# Designing a nanobody against a Chloroflexota peptidase A2 domain-containing protein

The target is a peptidase A2 domain-containing protein from Chloroflexota.

Target sequence: MSTYDTTYDPPAPVLDVTVTSVVNRRRSLRALLDTGSDITAIPHSLMERLQLYPIGRLQLEDVEATTRMVLTYAVQLTIGDLSIPRLEVILTGLDFAVIGRDVLNRLYLLLNGPELDFHLETTPFLSPKDPNVD

Starting nanobody, numbered sequentially along the chain: EVQLVESGGGLVQPGGSLRLSCAASGFTESVYYESWVRQAPGKGLEWVSYISESGGYINYADSVKGRFTISRDNSKNTLYLQMNSLRAEDTASYYCARLFGGIIPYVVWGQGTLVTVSS

Predicted structure:
């Protein structure tokens, strides 16, 4: 269980993740869980600290207009109990990471908005068929 | 309009040197990184070098370390690549690229300049 970060308005599901480069440099940083993002993004400031090299490129289309060419980078991502040894990410101008569906679709996420907490697990939550039939 | 124009390519013998230039015009946005990328005939893109906006961070691909030097002249808005001790495997089209800032940073490429290393 993790608590929403109340420095966001409204509060947001944010946790620490670890990003490790292919040269074994690593940094821990805040990451926003964002089901609205297709692809995970990390702050561009990590290029120097982690000695990142581009490995590819993608065209991303914004809402209604411009296709932009972006560069992609290979990192190892550790989030909760999940370690992804080679994740292809893009950069962001934000100072925190954005965890997209490329990662979230590998996990079980429960957002408990009324209590401002969330759970992120590698295994399913309770089975709806479990035996408490009273 | 945003343009990047590379120059300085040509035919050179192994062991020789070339200096590539990339003149930039029409940019009004902040630049995160400037870089050189190459593509050998029939091959994929290979990242060669980049330099941060401040100039405080410079990085090279292992294949060119010690032989190539990236630099920038801010008064001329021009990026350079000094290539020494050239080898046959350095034969490629060389592109300069700028990574522009924003929530989703993006890249703009030049048209490229051909470097051929052959005896």
């Amino acid at each position: 269980m993790s608590t929403y970060d109340t420095t966001y308005d409204p509060p947001a599901p944010v946790l620490d993740v670890t990003v490790t480069s292919v040269v074994n440099r690593r940094r821990s940083l805040r990451a926003l869980l964002d089901t609205g993002s297709d692809i995970t993004a990390i702050p561009h400031s990590l290029m120097e600290r982690l000695q990142l090299y581009p490995i590819g490129r993608l065209q991303l289309e914004d809402v209604e207009a411009t296709t932009r060419m972006v560069l992609t980078y290979a990192v190892q991502l550790t989030i909760g109990d999940l370690s992804i040894p080679r994740l292809e990410v893009i950069l962001t101008g934000l100072d925190f990471a954005v965890i997209g569906r490329d990662v979230l679709n590998r996990l079980y996420l429960l957002l408990n908005g009324p209590e401002l907490d969330f759970h992120l697990e590698t295994t399913p939550f309770l089975s709806p068929k479990d035996p408490n039939v009273d | 309009e945003v343009q990047l124009v590379e120059s300085g390519g040509g035919l050179v013998q192994p062991g020789g040197s070339l200096r590539l230039s990339c003149a930039a015009s029409g940019f009004t946005e902040s630049v995160y990184y400037e870089s050189w990328v190459r593509q050998a005939p029939g091959k994929g893109l290979e990242w060669v070098s980049y330099i941060s906006e401040s100039g405080g961070y410079i990085n090279y691909a292992d294949s060119v370390k010690g032989r190539f030097t990236i630099s920038r002249d801010n008064s001329k808005n021009t990026l350079y690549l000094q290539m020494n001790s050239l080898r046959a495997e350095d034969t490629a089209s060389y592109y300069c690229a700028r990574l522009f800032g924003g929530i989703i940073p993006y890249v703009v490429w030049g048209q490229g300049t051909l470097v051929t290393v052959s005896s």

All structures and binding effects here are computed estimates, which only experiments could confirm.

## The CDR loops

The first step is Gly56→Tyr, in the binder's CDR2, and predicted recognition of the target is poorer than in the starting design. The glycine makes no steady contact, and the tyrosine variant cannot be placed on the target with confidence. A bulky ring may not suit this turn. The start remains the working design.

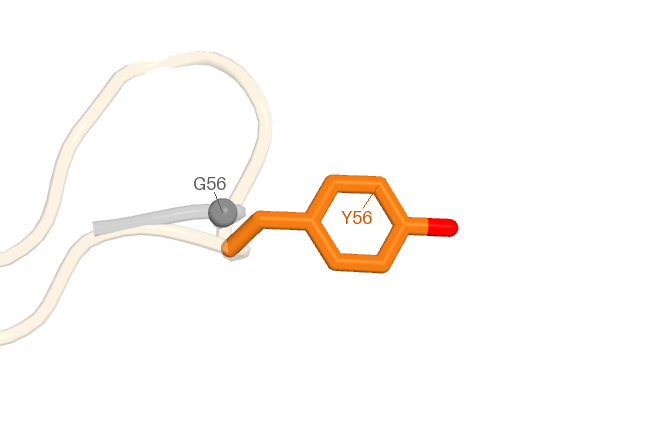
Gly56→Tyr laid onto the earlier pose, with the old side chain gray, the new one orange and no target residue (blue in other close-ups) near enough to draw. Throughout, dashed lines are the polar contacts of just the one model drawn; only those that persist from model to model count as bonds in the text.

With Val31→Pro, in CDR1, the binder is expected to bind less tightly. The valine has no lasting contact to lose, yet the proline variant finds no reliable pose. The contacts do not explain this, and the edit is dropped.

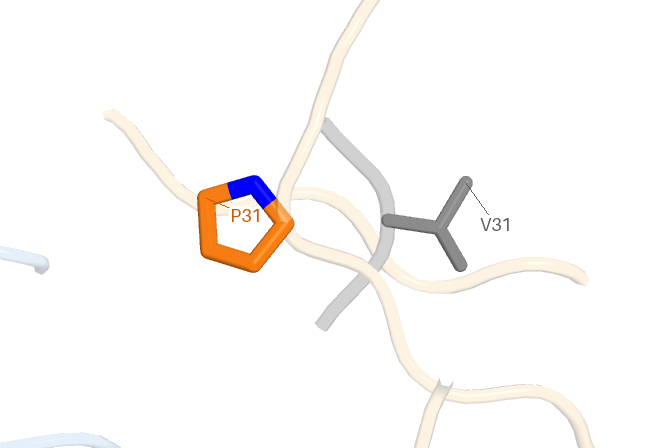
Val31→Pro laid onto the earlier pose, with no target residue close enough to show.

Gly56→Ser + Leu99→Glu + Gly101→Ile is predicted to be strongly favorable. In CDR2, Ser56 gains a hydrogen bond to target Glu48. In CDR3, Leu99 only grazes the target, whereas Glu99 packs against target Leu71 and hydrogen-bonds to its backbone and to target Tyr73. Ile101 rests on target His44 and Leu91, where glycine made no steady contact.

CDR1 rearranges too: binder Val31 and Tyr33 take over from Tyr32 against target His44, while CDR3 gives up a couple of contacts with target Thr92 and Gly93. New polar anchors and added packing plausibly both help, though this step cannot divide the credit. All three edits enter the working design.

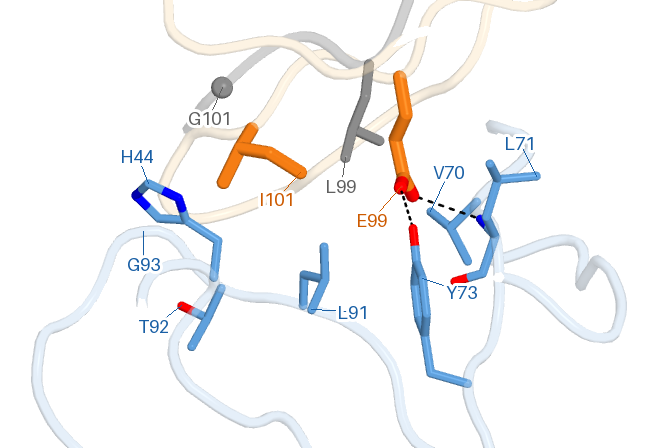
Leu99→Glu and Gly101→Ile among target His44, Leu71, Tyr73 and Leu91.

The Val31→Ser + Glu99→Arg + Ile101→Gly variant looks like a far worse binder in the prediction. It removes two hydrophobic side chains from target His44 and swaps Glu99, a hydrogen-bond acceptor, for a long, positively charged donor. No convincing pose remains. Any of these could be responsible, and none is kept.

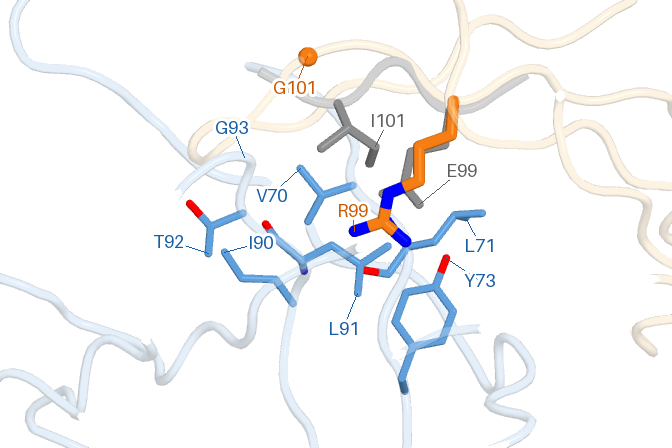
Glu99→Arg and Ile101→Gly laid onto the earlier pose, near target Leu71, Tyr73 and Leu91.

In the Ser35→Phe + Tyr50→Arg + Glu99→Ile variant, modelled recognition is far poorer than in the working design, again without a dependable pose. Binder Ser35 lies just within reach of target Pro54 and Leu71, so phenylalanine may crowd that spot. Arginine puts a charge where binder Tyr50 packs on target Met47, Tyr53 and Pro54, and isoleucine cannot make the side-chain hydrogen bonds of Glu99. The causes cannot be separated, and the working design stands.

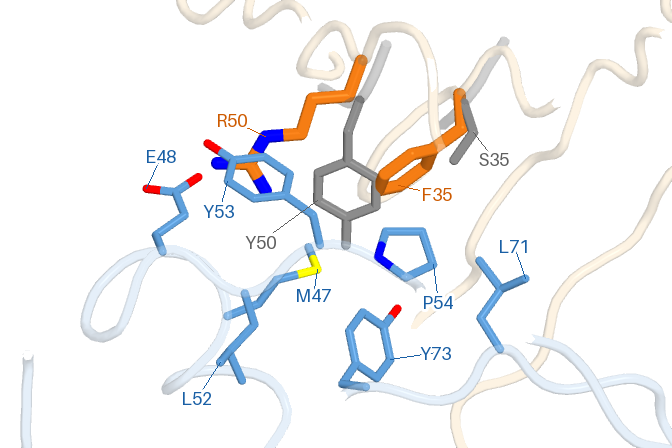
Tyr50→Arg and Ser35→Phe facing target Met47, Tyr53, Pro54 and Leu71.

## The target's helix and neighboring strands

With Val31→Pro, now made on the triple variant, the binder is expected to bind more tightly. Proline packs on target His44 just as valine does, while binder Tyr50 gains contacts with target Tyr73 and binder Tyr57 reaches target Met47. The same edit was unfavorable when position 31 had no steady partner. Presumably proline's rigidity pays only once the loop is seated against the histidine. Pro31 is carried forward.

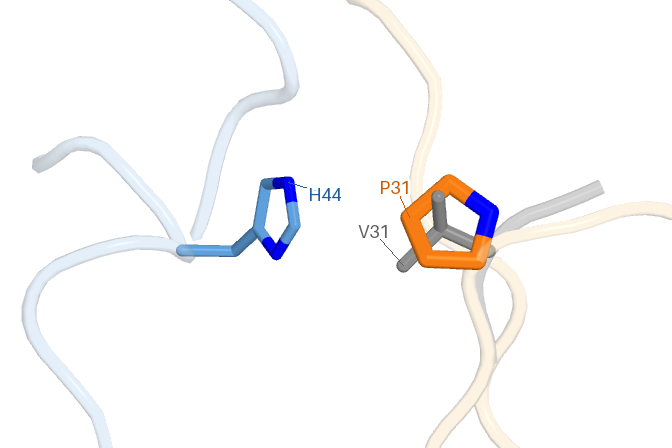
Val31→Pro against target His44.

Ser56→His + Ile104→Asp + Pro105→Leu is computed to be strongly unfavorable. His56 loses the serine's hydrogen bond to target Glu48. Asp104 still lies against target Arg68, but the backbone hydrogen bond to that residue passes to Leu105, which also adds target Ile90 to the proline's partners, Val70 and Leu91. Meanwhile binder Gly102 and Ile103 lose their backbone bonds to target Gly93 and Thr92, suggesting that CDR3 has shifted. The edits are discarded.

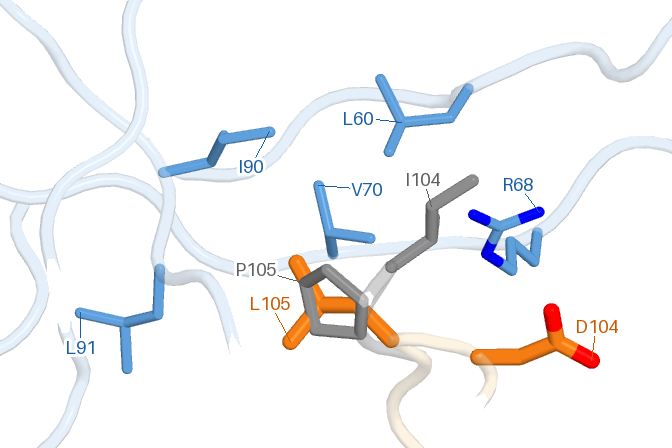
Pro105→Leu and Ile104→Asp beside target Arg68, Val70, Ile90 and Leu91.

The Ser56→Asp variant looks like a worse binder in the model. Aspartate makes only slight contact with target Glu48, where serine donates a hydrogen bond, and binder Tyr50 and Asn59 slip off target Tyr73 and Tyr53, respectively. Repulsion between the two carboxylates is a likely cause. Serine stays.

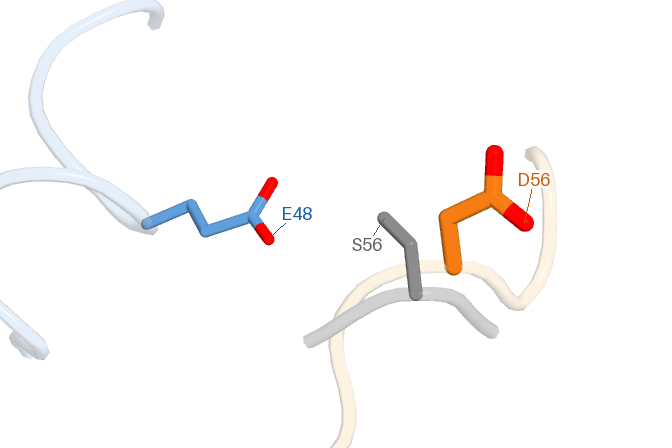
Ser56→Asp next to target Glu48.

In the Glu99→Val variant, predicted recognition is far poorer, and no pose is trustworthy. Here position 99 changes alone. Valine is short and nonpolar, with nothing to offer the backbone of target Leu71 or the hydroxyl of target Tyr73. Since leucine, isoleucine and arginine also appear only in lower-ranked designs, the glutamate's hydrogen bonds seem to be an important anchor. Glu99 is retained.

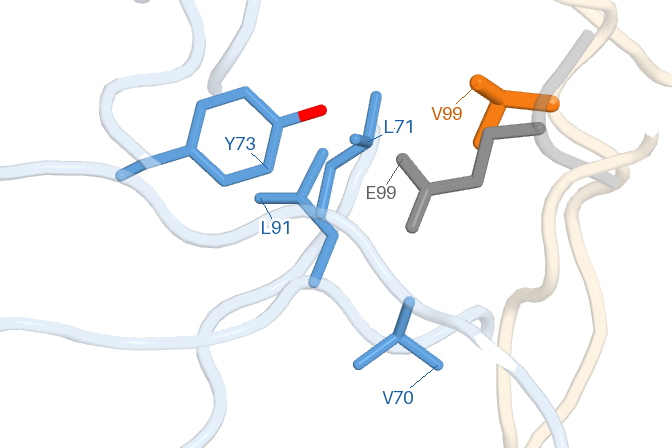
Glu99→Val near target Val70, Leu71, Tyr73 and Leu91.

With Pro31→Ala, the binder is expected to bind much less tightly. Alanine loses hold of target His44, and binder Tyr32 returns to the histidine as Tyr33 stops packing on it, much as in the starting design. Binder Trp47 and Tyr50 shed contacts too. Alanine is probably too small and permissive to hold CDR1 in its newer arrangement, so proline stays.

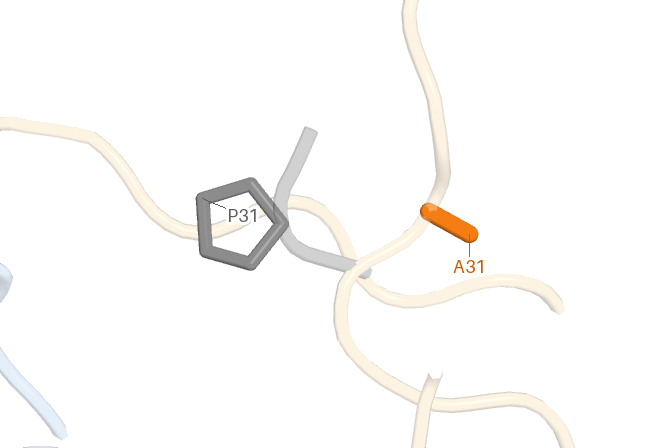
Pro31→Ala with the old binder laid onto the new pose and no target residue near enough to draw.

Tyr57→Ile, in CDR2, is predicted to be strongly unfavorable. The tyrosine spreads across target Met47, Glu48 and Gln51 and hydrogen-bonds to the backbone of target Leu52. Isoleucine keeps only the packing on Glu48, and binder Tyr50 comes away from target Pro54 and Tyr73. This end of the helix appears to need both a broad ring and a polar tip. Tyr57 remains.

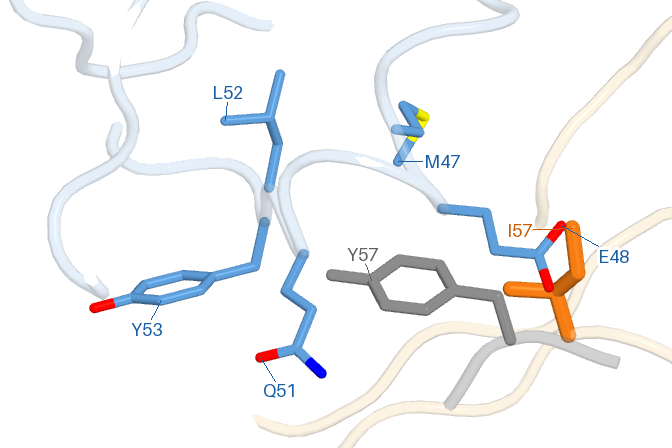
Tyr57→Ile beside target Met47, Glu48, Gln51 and Leu52.

The Ile104→Asp variant looks like neither a better nor a worse binder in the prediction. Both side chains pack on target Arg68, and no salt bridge appears despite the opposite charges. The backbone bond to Arg68 moves to binder Pro105, and a few other contacts fade, including that of binder Ile103 with target Thr92. The earlier large drop with Asp104 therefore probably involved His56 or Leu105. The working design keeps isoleucine.

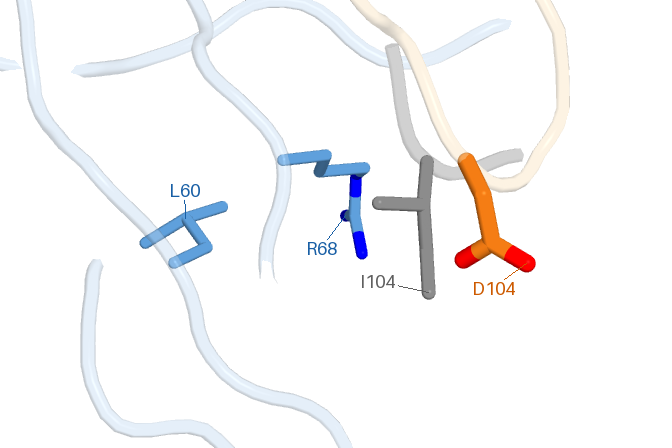
Ile104→Asp near target Leu60 and Arg68.

In the Pro31→Gly + Ser35→Asp + Pro105→Phe variant, computed recognition is far poorer, with no settled pose. Glycine strips away the ring that rests on target His44, aspartate puts a charge near the nonpolar target Pro54 and Leu71, and phenylalanine brings extra bulk to target Val70 and Leu91. Given the alanine result, losing Pro31 might be enough, but the others may contribute. None is adopted.

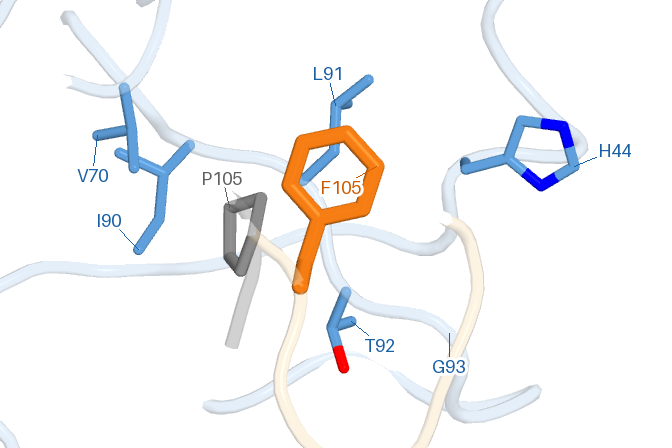
Pro105→Phe near target Val70, Ile90 and Leu91.

## CDR2 and the margins of the site

With Ser56→Gly, the binder is expected to bind about as tightly. The hydrogen bond to target Glu48 disappears, so it seems dispensable. This reversal suggests that the large early gain came mainly from Glu99 and Ile101. Position 56 appears simply to prefer something small and uncharged, which fits the tyrosine, histidine and aspartate results. Ser56 stays in the working design.

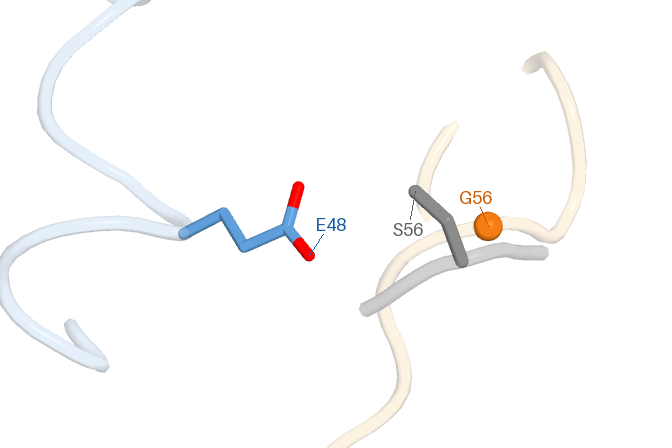
Ser56→Gly beside target Glu48.

Asn59→Ser, also in CDR2, has essentially no predicted effect. Asparagine packs on target Tyr53, whereas the shorter serine only brushes it, and binder Trp47 and Tyr50 lose their packing on target Tyr53 and Tyr73, respectively. These contacts seem to carry little weight. Asn59 is left in place.

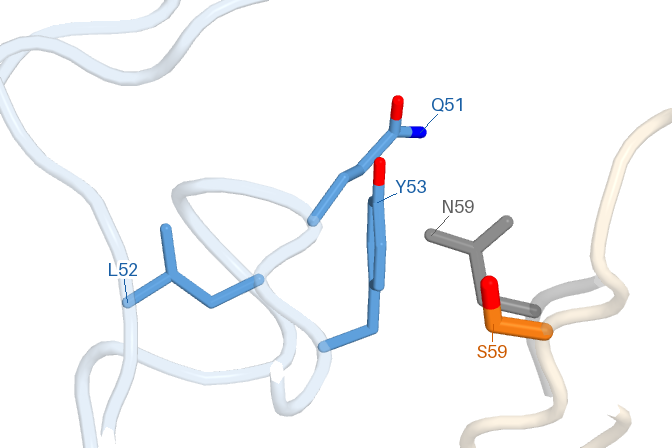
Asn59→Ser near target Gln51, Leu52 and Tyr53.

The Tyr50→Leu variant looks like a better binder in the model. Tyrosine packs on target Met47, Pro54 and Tyr73 and hydrogen-bonds to Tyr73, while leucine keeps only Met47. Binder Pro105 gains a backbone bond to target Arg68, but binder Asn59 and Trp109 lose packing on target Tyr53 and Arg57, respectively. The contacts do not explain the gain; a smaller hydrophobic side chain may just fit more comfortably against the methionine. Leu50 joins the working design.

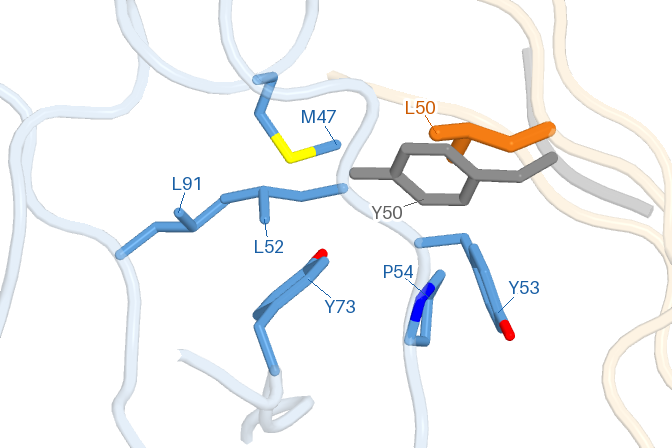
Tyr50→Leu facing target Met47, Pro54 and Tyr73.

In the Glu34→Asp + Ser35→Ile + Gly102→Arg variant, predicted recognition about equals that of the working design. Position 34 has no steady target contact with either acid, and Ile35 packs on target Pro54, which serine only skims. Arg102 preserves the glycine's hydrogen bond to target Gly93, a backbone interaction that needs no side chain. Binder Leu50 gains packing, while Asn59 and Pro105 each lose a hydrogen bond, so small effects may cancel. The edits are not kept.

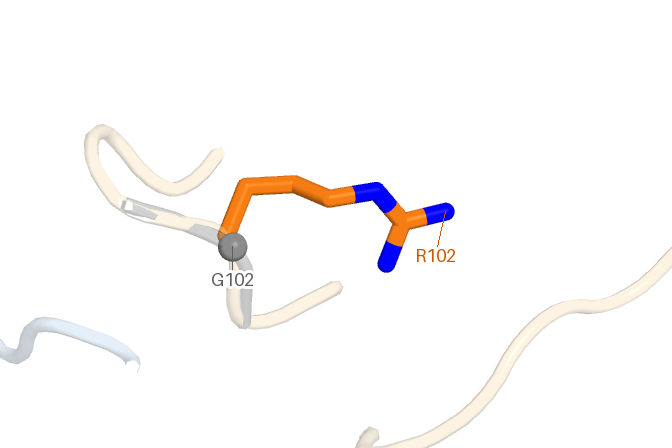
Gly102→Arg, with no target residue close enough to be drawn.

With Phe100→Val, in CDR3, the binder is expected to bind about as tightly. Neither side chain touches the target steadily, although positions 99 and 101 both do, so this one probably points away from the interface. Phe100 stays.

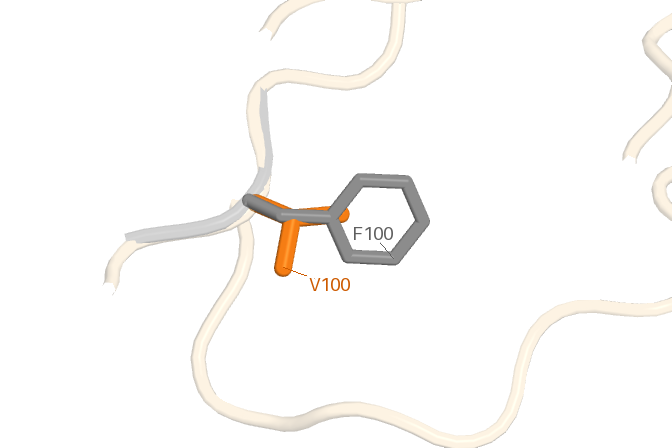
Phe100→Val, with no target residue within drawing range.

## What the target wants

The best design carries Val31→Pro + Tyr50→Leu + Gly56→Ser + Leu99→Glu + Gly101→Ile. It has a confidently modelled interface and is predicted to bind far better than the start.

Final sequence: EVQLVESGGGLVQPGGSLRLSCAASGFTESPYYESWVRQAPGKGLEWVSLISESGSYINYADSVKGRFTISRDNSKNTLYLQMNSLRAEDTASYYCAREFIGIIPYVVWGQGTLVTVSS

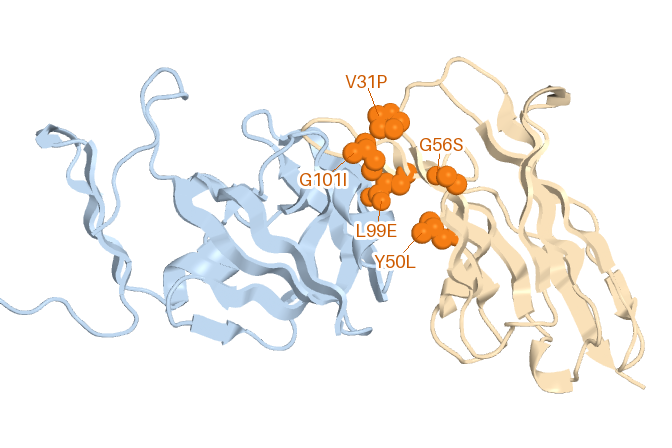
The final complex, with the target pale blue, the binder pale orange and side chains that differ from the start as orange spheres.

Along the target's strands, the predictions favor glutamate at binder position 99, bonding to target Tyr73 and the Leu71 backbone, together with isoleucine at 101 against target His44 and Leu91. Binder residues 102 to 107 add backbone bonds to target Gly93, Thr92, Arg68 and Met69, with Pro105 and Val107 covering nonpolar surface. Framework Leu45 and Trp47, never varied, pack on target Arg57 and Pro54.

On the helix, the predictions favor proline at binder position 31, provided CDR1 already sits on target His44 with Tyr33 alongside. They also favor leucine at 50 against target Met47, a small neutral residue at 56, and tyrosine at 57 reaching the backbone of target Leu52. Binder positions 59, 100 and 104 tolerate the single substitutions tried.

The changes to avoid, by these predictions, are replacing binder Glu99 or Tyr57, putting a small residue at 31, and placing bulk or a negative charge at 56, next to target Glu48.